Nanobody variants against a Methanomicrobiales HicA toxin

The starting design was a 115-residue nanobody that sat against the C-terminal helix and tail of a HicA family toxin, from a type II toxin-antitoxin system of Methanomicrobiales. Every structure and outcome here is a computational prediction, with no experiment behind it.

Target: MGTRKNRAIQRALLKKGFQQHNSKDIKLTLYHNGKKTRIVTWVSHGTKEISDKLIGIMAKQLKIEKSEFEDLVDCALSEQGLIDIYLDRWIQF

Starting nanobody: QLQLVESGGGLVQAGGSMRLSCAASRNIAYDAPGWHRQAPGKQRELVAKIYFTNPWYADSVKGRFTISRDNTKNTVYLQMNSLKVEDTAVYYCAALLASSLEQYWGQGTQVTVSS

Numbering is sequential along each chain and follows no antibody scheme. The target's Trp90, in the tail, lay against the binder's His36, Lys49, Ala94, Leu96 and Gln103. Its Leu87, on the helix, was covered by the binder's Ala32, Tyr51, Leu96, Ala98 and Leu101. CDR2 hydrogen-bonded to the same helix at Asp84, Asp88 and Arg89, while the CDR3 backbone reached a separate target loop at His32. Each variant was compared with the baseline, meaning the best design up to that point.

L101I, in CDR3, reduced predicted binding. Leu101 had rested against the target's Ile83, Tyr86, Leu87 and Phe93, and with isoleucine the complex could not be modelled reliably. The two side chains are the same size, but isoleucine branches next to the backbone, which may have restricted the shape of the loop.

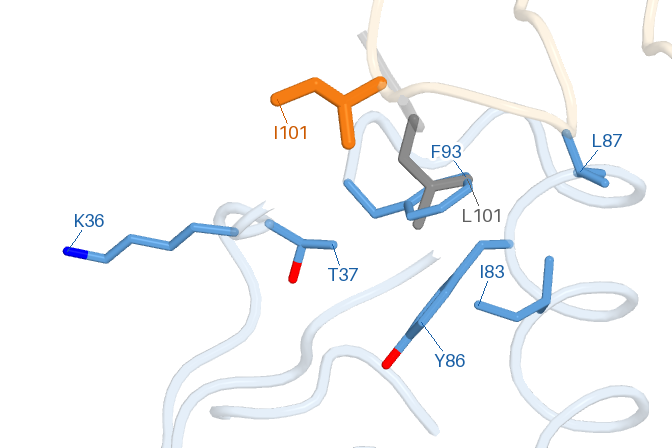
L101I near the target's Ile83, Tyr86, Leu87 and Phe93, with the old side chain gray, the new one orange and target residues blue. The close-ups each come from a single predicted structure, whose polar contacts are dashed; only those that persist from model to model count as bonds in the text.

With Y51F in CDR2, the modelled interface deteriorated. Tyr51 had lain along the target's Asp84, Leu87 and Asp88 and hydrogen-bonded to Asp84. The variant had no dependable pose, but since phenylalanine lacks only the hydroxyl, that bond to the acidic helix probably mattered.

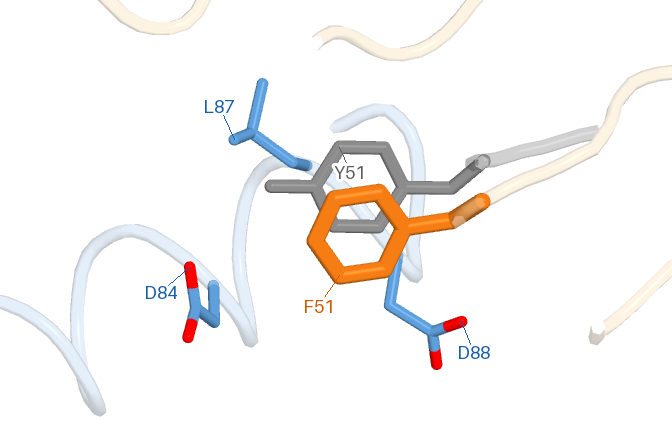
Y51F beside the target's Asp84, Leu87 and Asp88.

A32M, in CDR1, was inferior by the score. Ala32 had touched the target's Leu87 while its backbone hydrogen-bonded to Trp90. Such a close approach likely left little room for methionine, although the variant's placement was too uncertain to show a clash.

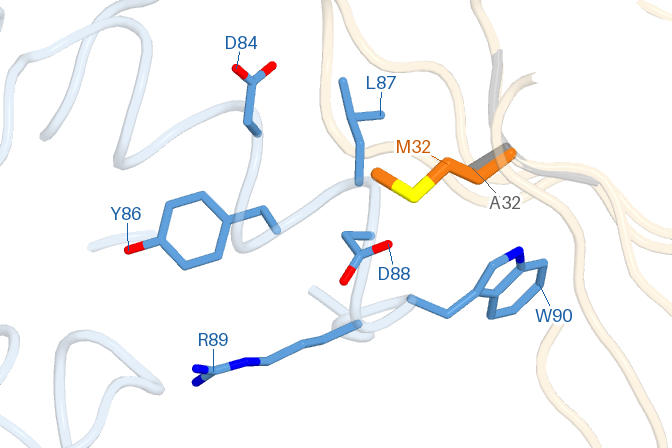
A32M laid onto the baseline pose, near the target's Leu87 and Trp90.

Predicted affinity decreased with G34K, also in CDR1. Gly34 had only grazed the target's Trp90, and no trustworthy arrangement emerged for lysine. A long, charged side chain where there had been none may have crowded the space around the indole ring.

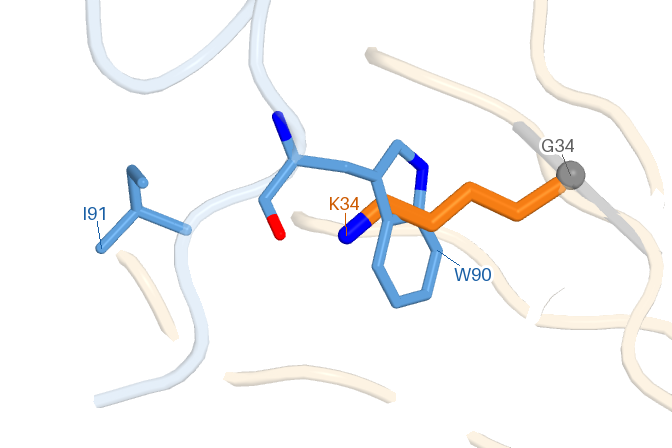
G34K with the target's Trp90 and Ile91.

S99D, in CDR3, made the modelled interaction weaker. Ser99 had made only marginal contact with the target's His32 and Asn33, and the aspartate variant did not settle into a clear pose. Those light contacts do not explain the loss.

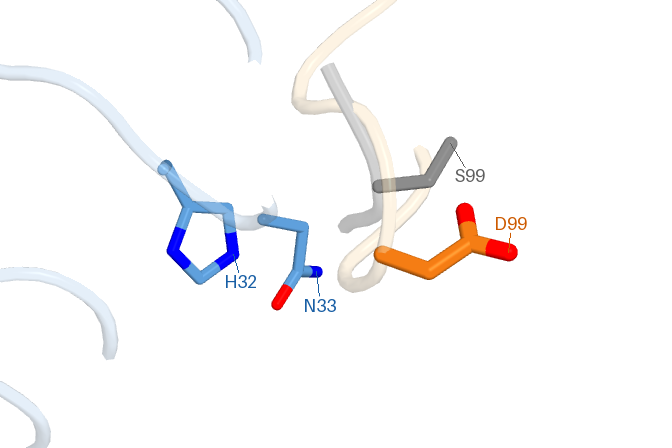
S99D next to the target's His32 and Asn33.

Q103V, further along CDR3, improved predicted binding. Gln103 had lain against the target's Trp90 and Gln92 and hydrogen-bonded to the latter. Valine kept contact with both but gave up that bond, and the binder's Lys49 also lost its bond to the backbone of target Arg89. A compact nonpolar group beside the tryptophan was apparently worth more than these polar links. Q103V was carried forward as the baseline.

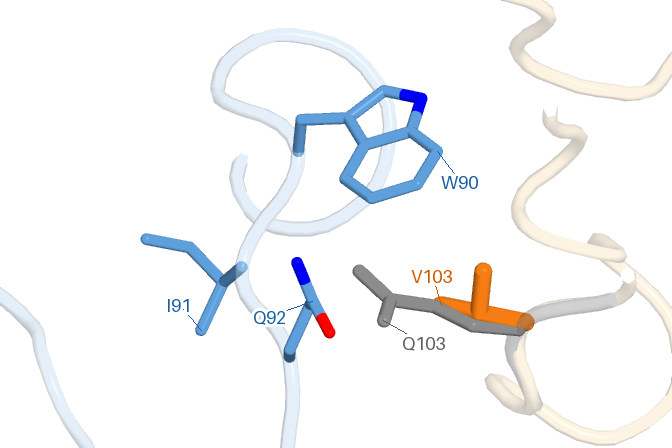
Q103V alongside the target's Trp90, Ile91 and Gln92.

On that background, A32W reduced predicted binding sharply. It put the largest side chain where a methyl group had met the target's Leu87, and the binder could no longer be placed with confidence. As with methionine, the likely trouble was bulk holding CDR1 away from Leu87 and Trp90.

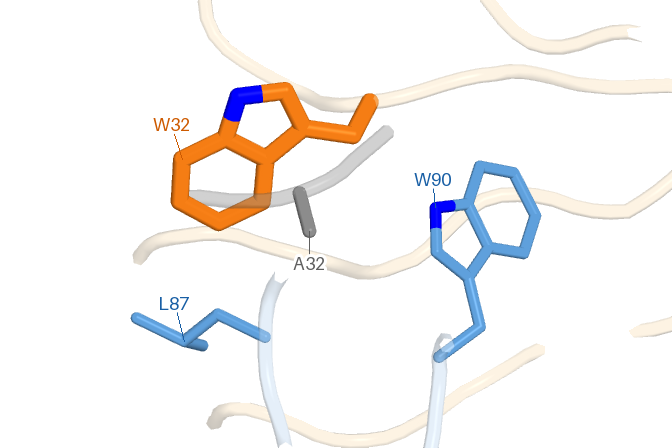
A32W with the target's Leu87 and Trp90.

The modelled interface deteriorated with A94M, at the base of CDR3. Ala94 had formed part of the seat for the target's Trp90. Methionine often pairs well with aromatic rings, but here it gave no reliable complex, perhaps because it took up space that the ring needed.

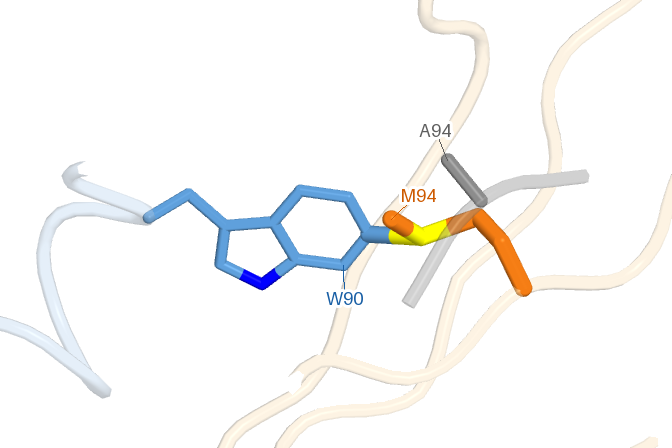
A94M beside the target's Trp90.

Y30E, in CDR1, left predicted binding essentially unchanged. Tyr30 had just brushed the target's Leu87, and glutamate made no lasting contact. Tolerance of so different a side chain suggests that the position contributed little, and the mutation was not kept.

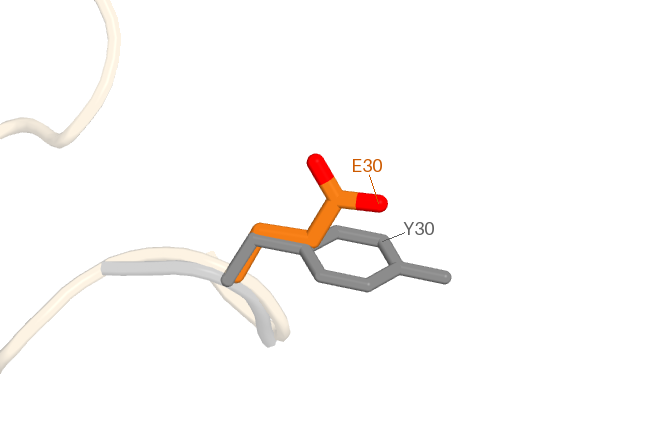
Y30E, with no target residue close enough to be drawn.

K49D, in CDR2, caused a large decrease in predicted affinity. Lys49 had lain against the target's Trp90 and hydrogen-bonded to the backbone of Asp88. The variant's pose was unresolved, but aspartate is short, cannot donate that bond, and would bring negative charge toward the already acidic end of the helix.

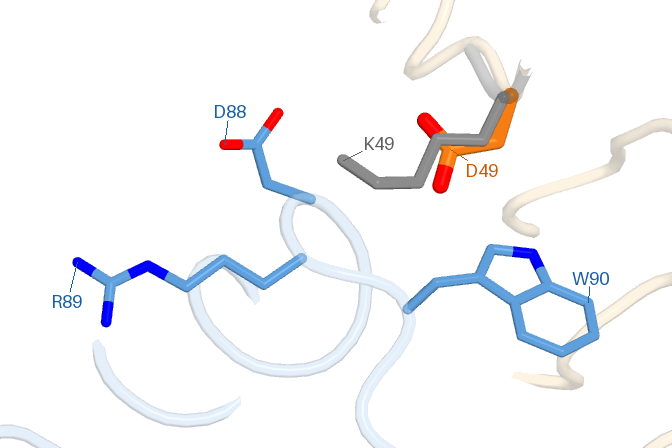
K49D superimposed on the baseline pose, with the target's Asp88, Arg89 and Trp90.

Y51D was far inferior by the score. It removed both the ring that had covered the target helix and the hydroxyl that had bonded to Asp84, leaving no convincing pose. Repulsion from the target's Asp84 and Asp88 plausibly added to the damage.

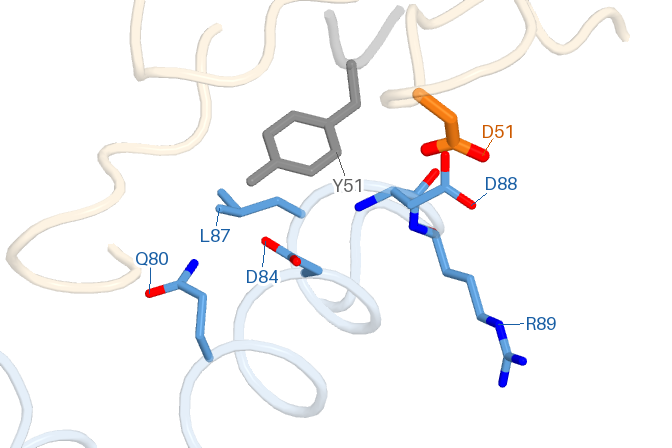
Y51D laid onto the baseline pose, near the target's Asp84, Leu87 and Asp88.

With Y51P, the modelled interaction got much weaker. Proline offers neither tyrosine's broad face for the target's Leu87 nor a donor for Asp84, and it may also have distorted CDR2. The model was too uncertain to separate these effects.

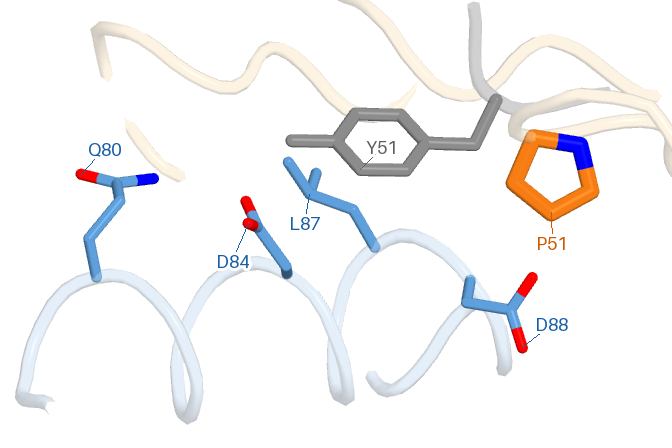
Y51P facing the target's Gln80, Asp84, Leu87 and Asp88.

A94W greatly reduced predicted binding. The close fit of Ala94 against the target's Trp90 gave way to a poorly defined complex. Tryptophan cost more here than methionine had, consistent with a tight space in which the penalty grows with side-chain size.

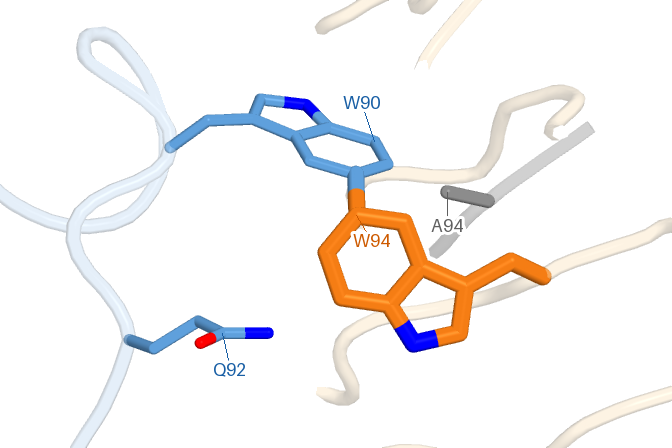
A94W near the target's Trp90 and Gln92.

Predicted affinity held about level with S99H. Where serine had only skimmed the target loop, histidine leaned on Asn33 and hydrogen-bonded to it through both backbone and side chain. Polar bonds at an interface's edge compete with water, which may be why they brought no net gain. The baseline kept Ser99.

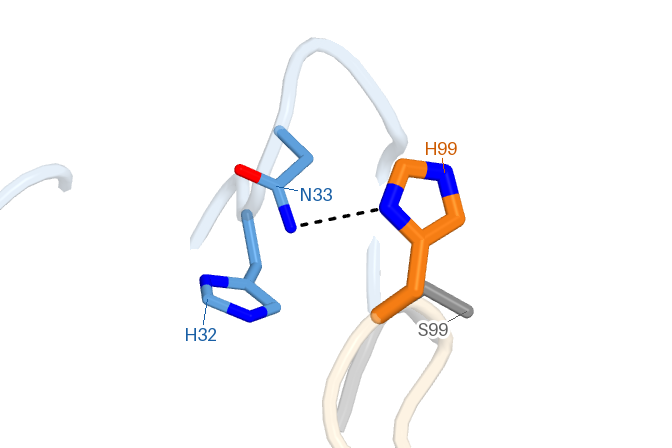
S99H beside the target's His32 and Asn33.

The modelled interface deteriorated severely with Y51K. Lysine might seem a natural partner for the target's Asp84 and Asp88, yet it yielded no credible pose. Taken with the other replacements, this suggests that the site depended on tyrosine's ring and hydroxyl together, and that complementary charge was no substitute.

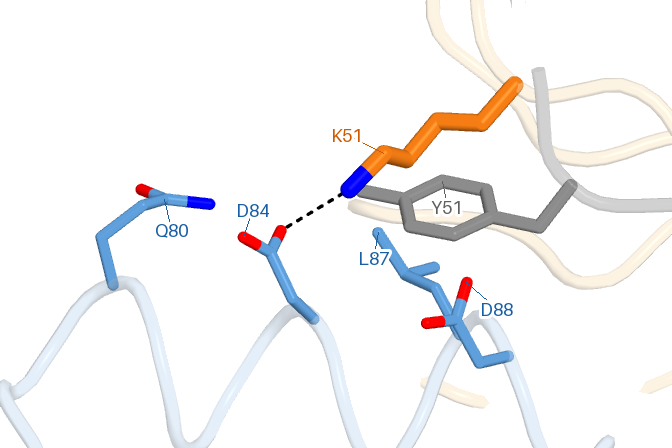
Y51K with the target's Gln80, Asp84, Leu87 and Asp88.

L96S, in CDR3, decreased predicted affinity steeply. Leu96 had bridged the target's Leu87 and Trp90, the main hydrophobic side chains of the site. The variant could not be positioned reliably, and a small polar serine would probably leave a gap between them.

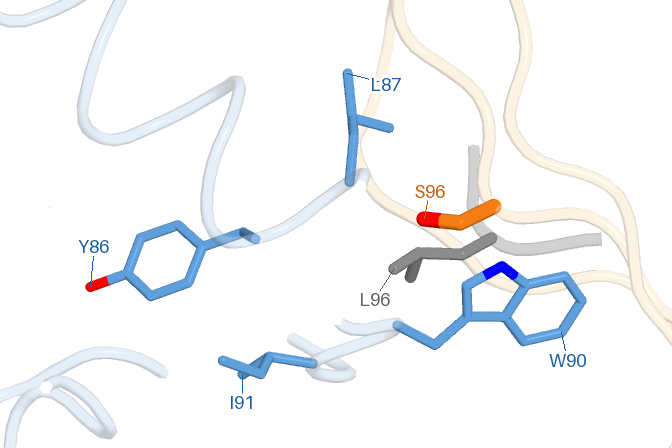
L96S among the target's Tyr86, Leu87, Trp90 and Ile91.

P33L, in CDR1, was superior by the score. Leucine, like proline, hardly reached the target's Trp90, but the surrounding contacts shifted. The binder's Ala32 traded its backbone hydrogen bond to Trp90 for packing against it, and framework Leu46 came into contact with that residue too. Meanwhile, the binder's Val103 drew away from Trp90, and its Ala98 from target Leu87. The benefit was probably indirect, with the loss of proline letting CDR1 settle differently. The baseline became P33L+Q103V.

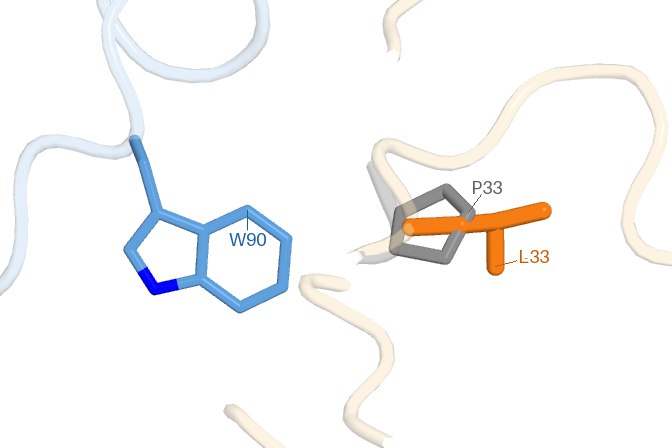
P33L near the target's Trp90.

A32Y made the modelled interaction far weaker. In this baseline Ala32 nestled against both Leu87 and Trp90 of the target, and tyrosine left the pose in doubt. It followed the pattern of methionine and tryptophan, pointing again to a shortage of room.

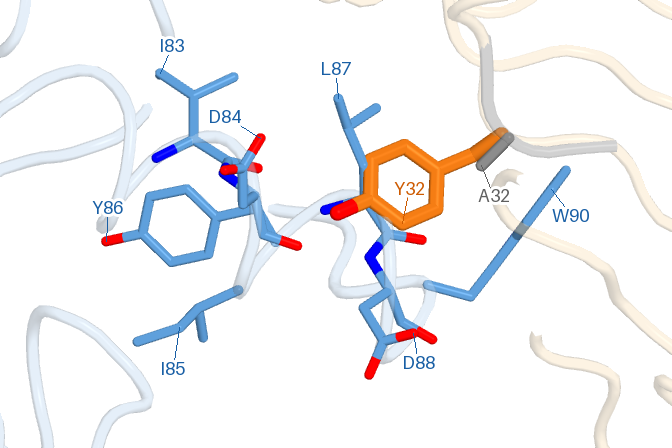
A32Y overlaid on the baseline pose, with target residues including Asp84, Leu87 and Trp90.

With L101G, predicted affinity increased by a large margin. Leucine's contacts with the target's Ile83 and Leu87 disappeared, and Gly101 instead formed a backbone-to-backbone hydrogen bond with target Phe93. The neighbouring binder residue, Glu102, gained a salt bridge to the target's Arg38 and a hydrogen bond to its Gln92. The binder's Ala98 returned to Leu87, while its Leu46 left Trp90. Glycine's small size and flexibility probably let CDR3 lie closer along the target's tail, a reading that also fits the loss with the more restrictive isoleucine. The mutation was kept.

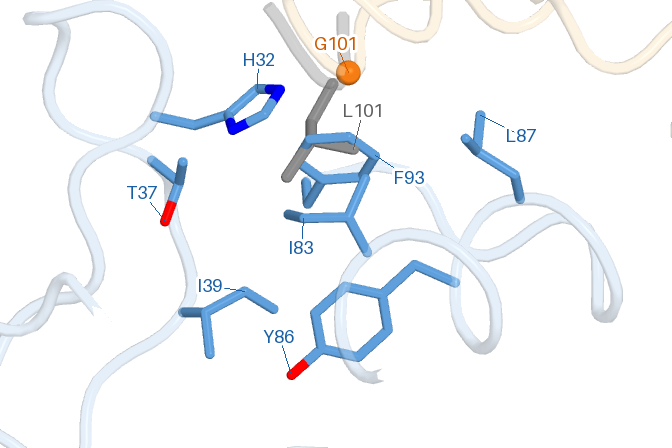
L101G with the target's Ile83, Tyr86, Leu87 and Phe93.

The best design overall was P33L+L101G+Q103V, which was far superior to the start by the score and had a confidently modelled interface.

Final nanobody: QLQLVESGGGLVQAGGSMRLSCAASRNIAYDALGWHRQAPGKQRELVAKIYFTNPWYADSVKGRFTISRDNTKNTVYLQMNSLKVEDTAVYYCAALLASSGEVYWGQGTQVTVSS

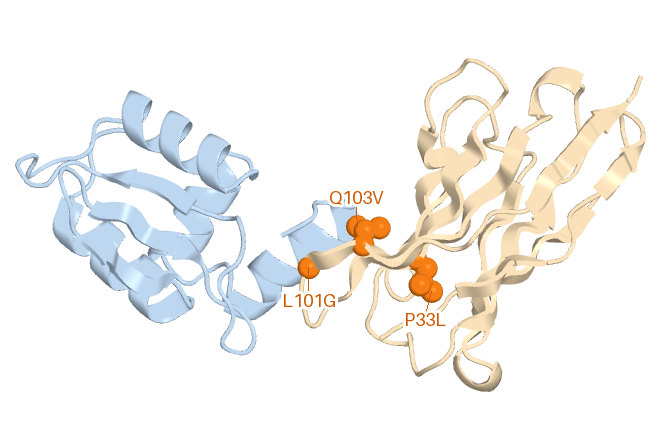
The final complex, with the target pale blue, the binder pale orange and the side chains that differ from the start as orange spheres.

For this target, the predictions favor a binder that encloses Leu87 and Trp90 without crowding them. On the nanobody, that meant a hydrophobic Leu96 spanning both, His36 against the tryptophan, and small residues at 32, 34 and 94. The acidic helix was best met by hydrogen-bond donors, with the binder's Tyr51 supplying a ring and a hydroxyl at target Asp84, and its Lys49 and Asn54 bonding to target Asp88. His36 and Asn54 were never varied, so their roles rest on contacts alone.

Along the target's tail, the predictions favor glycine at binder position 101, with Glu102 reaching target Arg38, and a compact valine at 103. Leucine was preferred to proline at 33, while the changes to glutamate at 30 and histidine at 99 made little difference. The things to avoid in the binder are bulk at 32, 34 or 94, aspartate at 49 or 99, a small polar residue at 96, isoleucine at 101, and giving up the tyrosine at 51.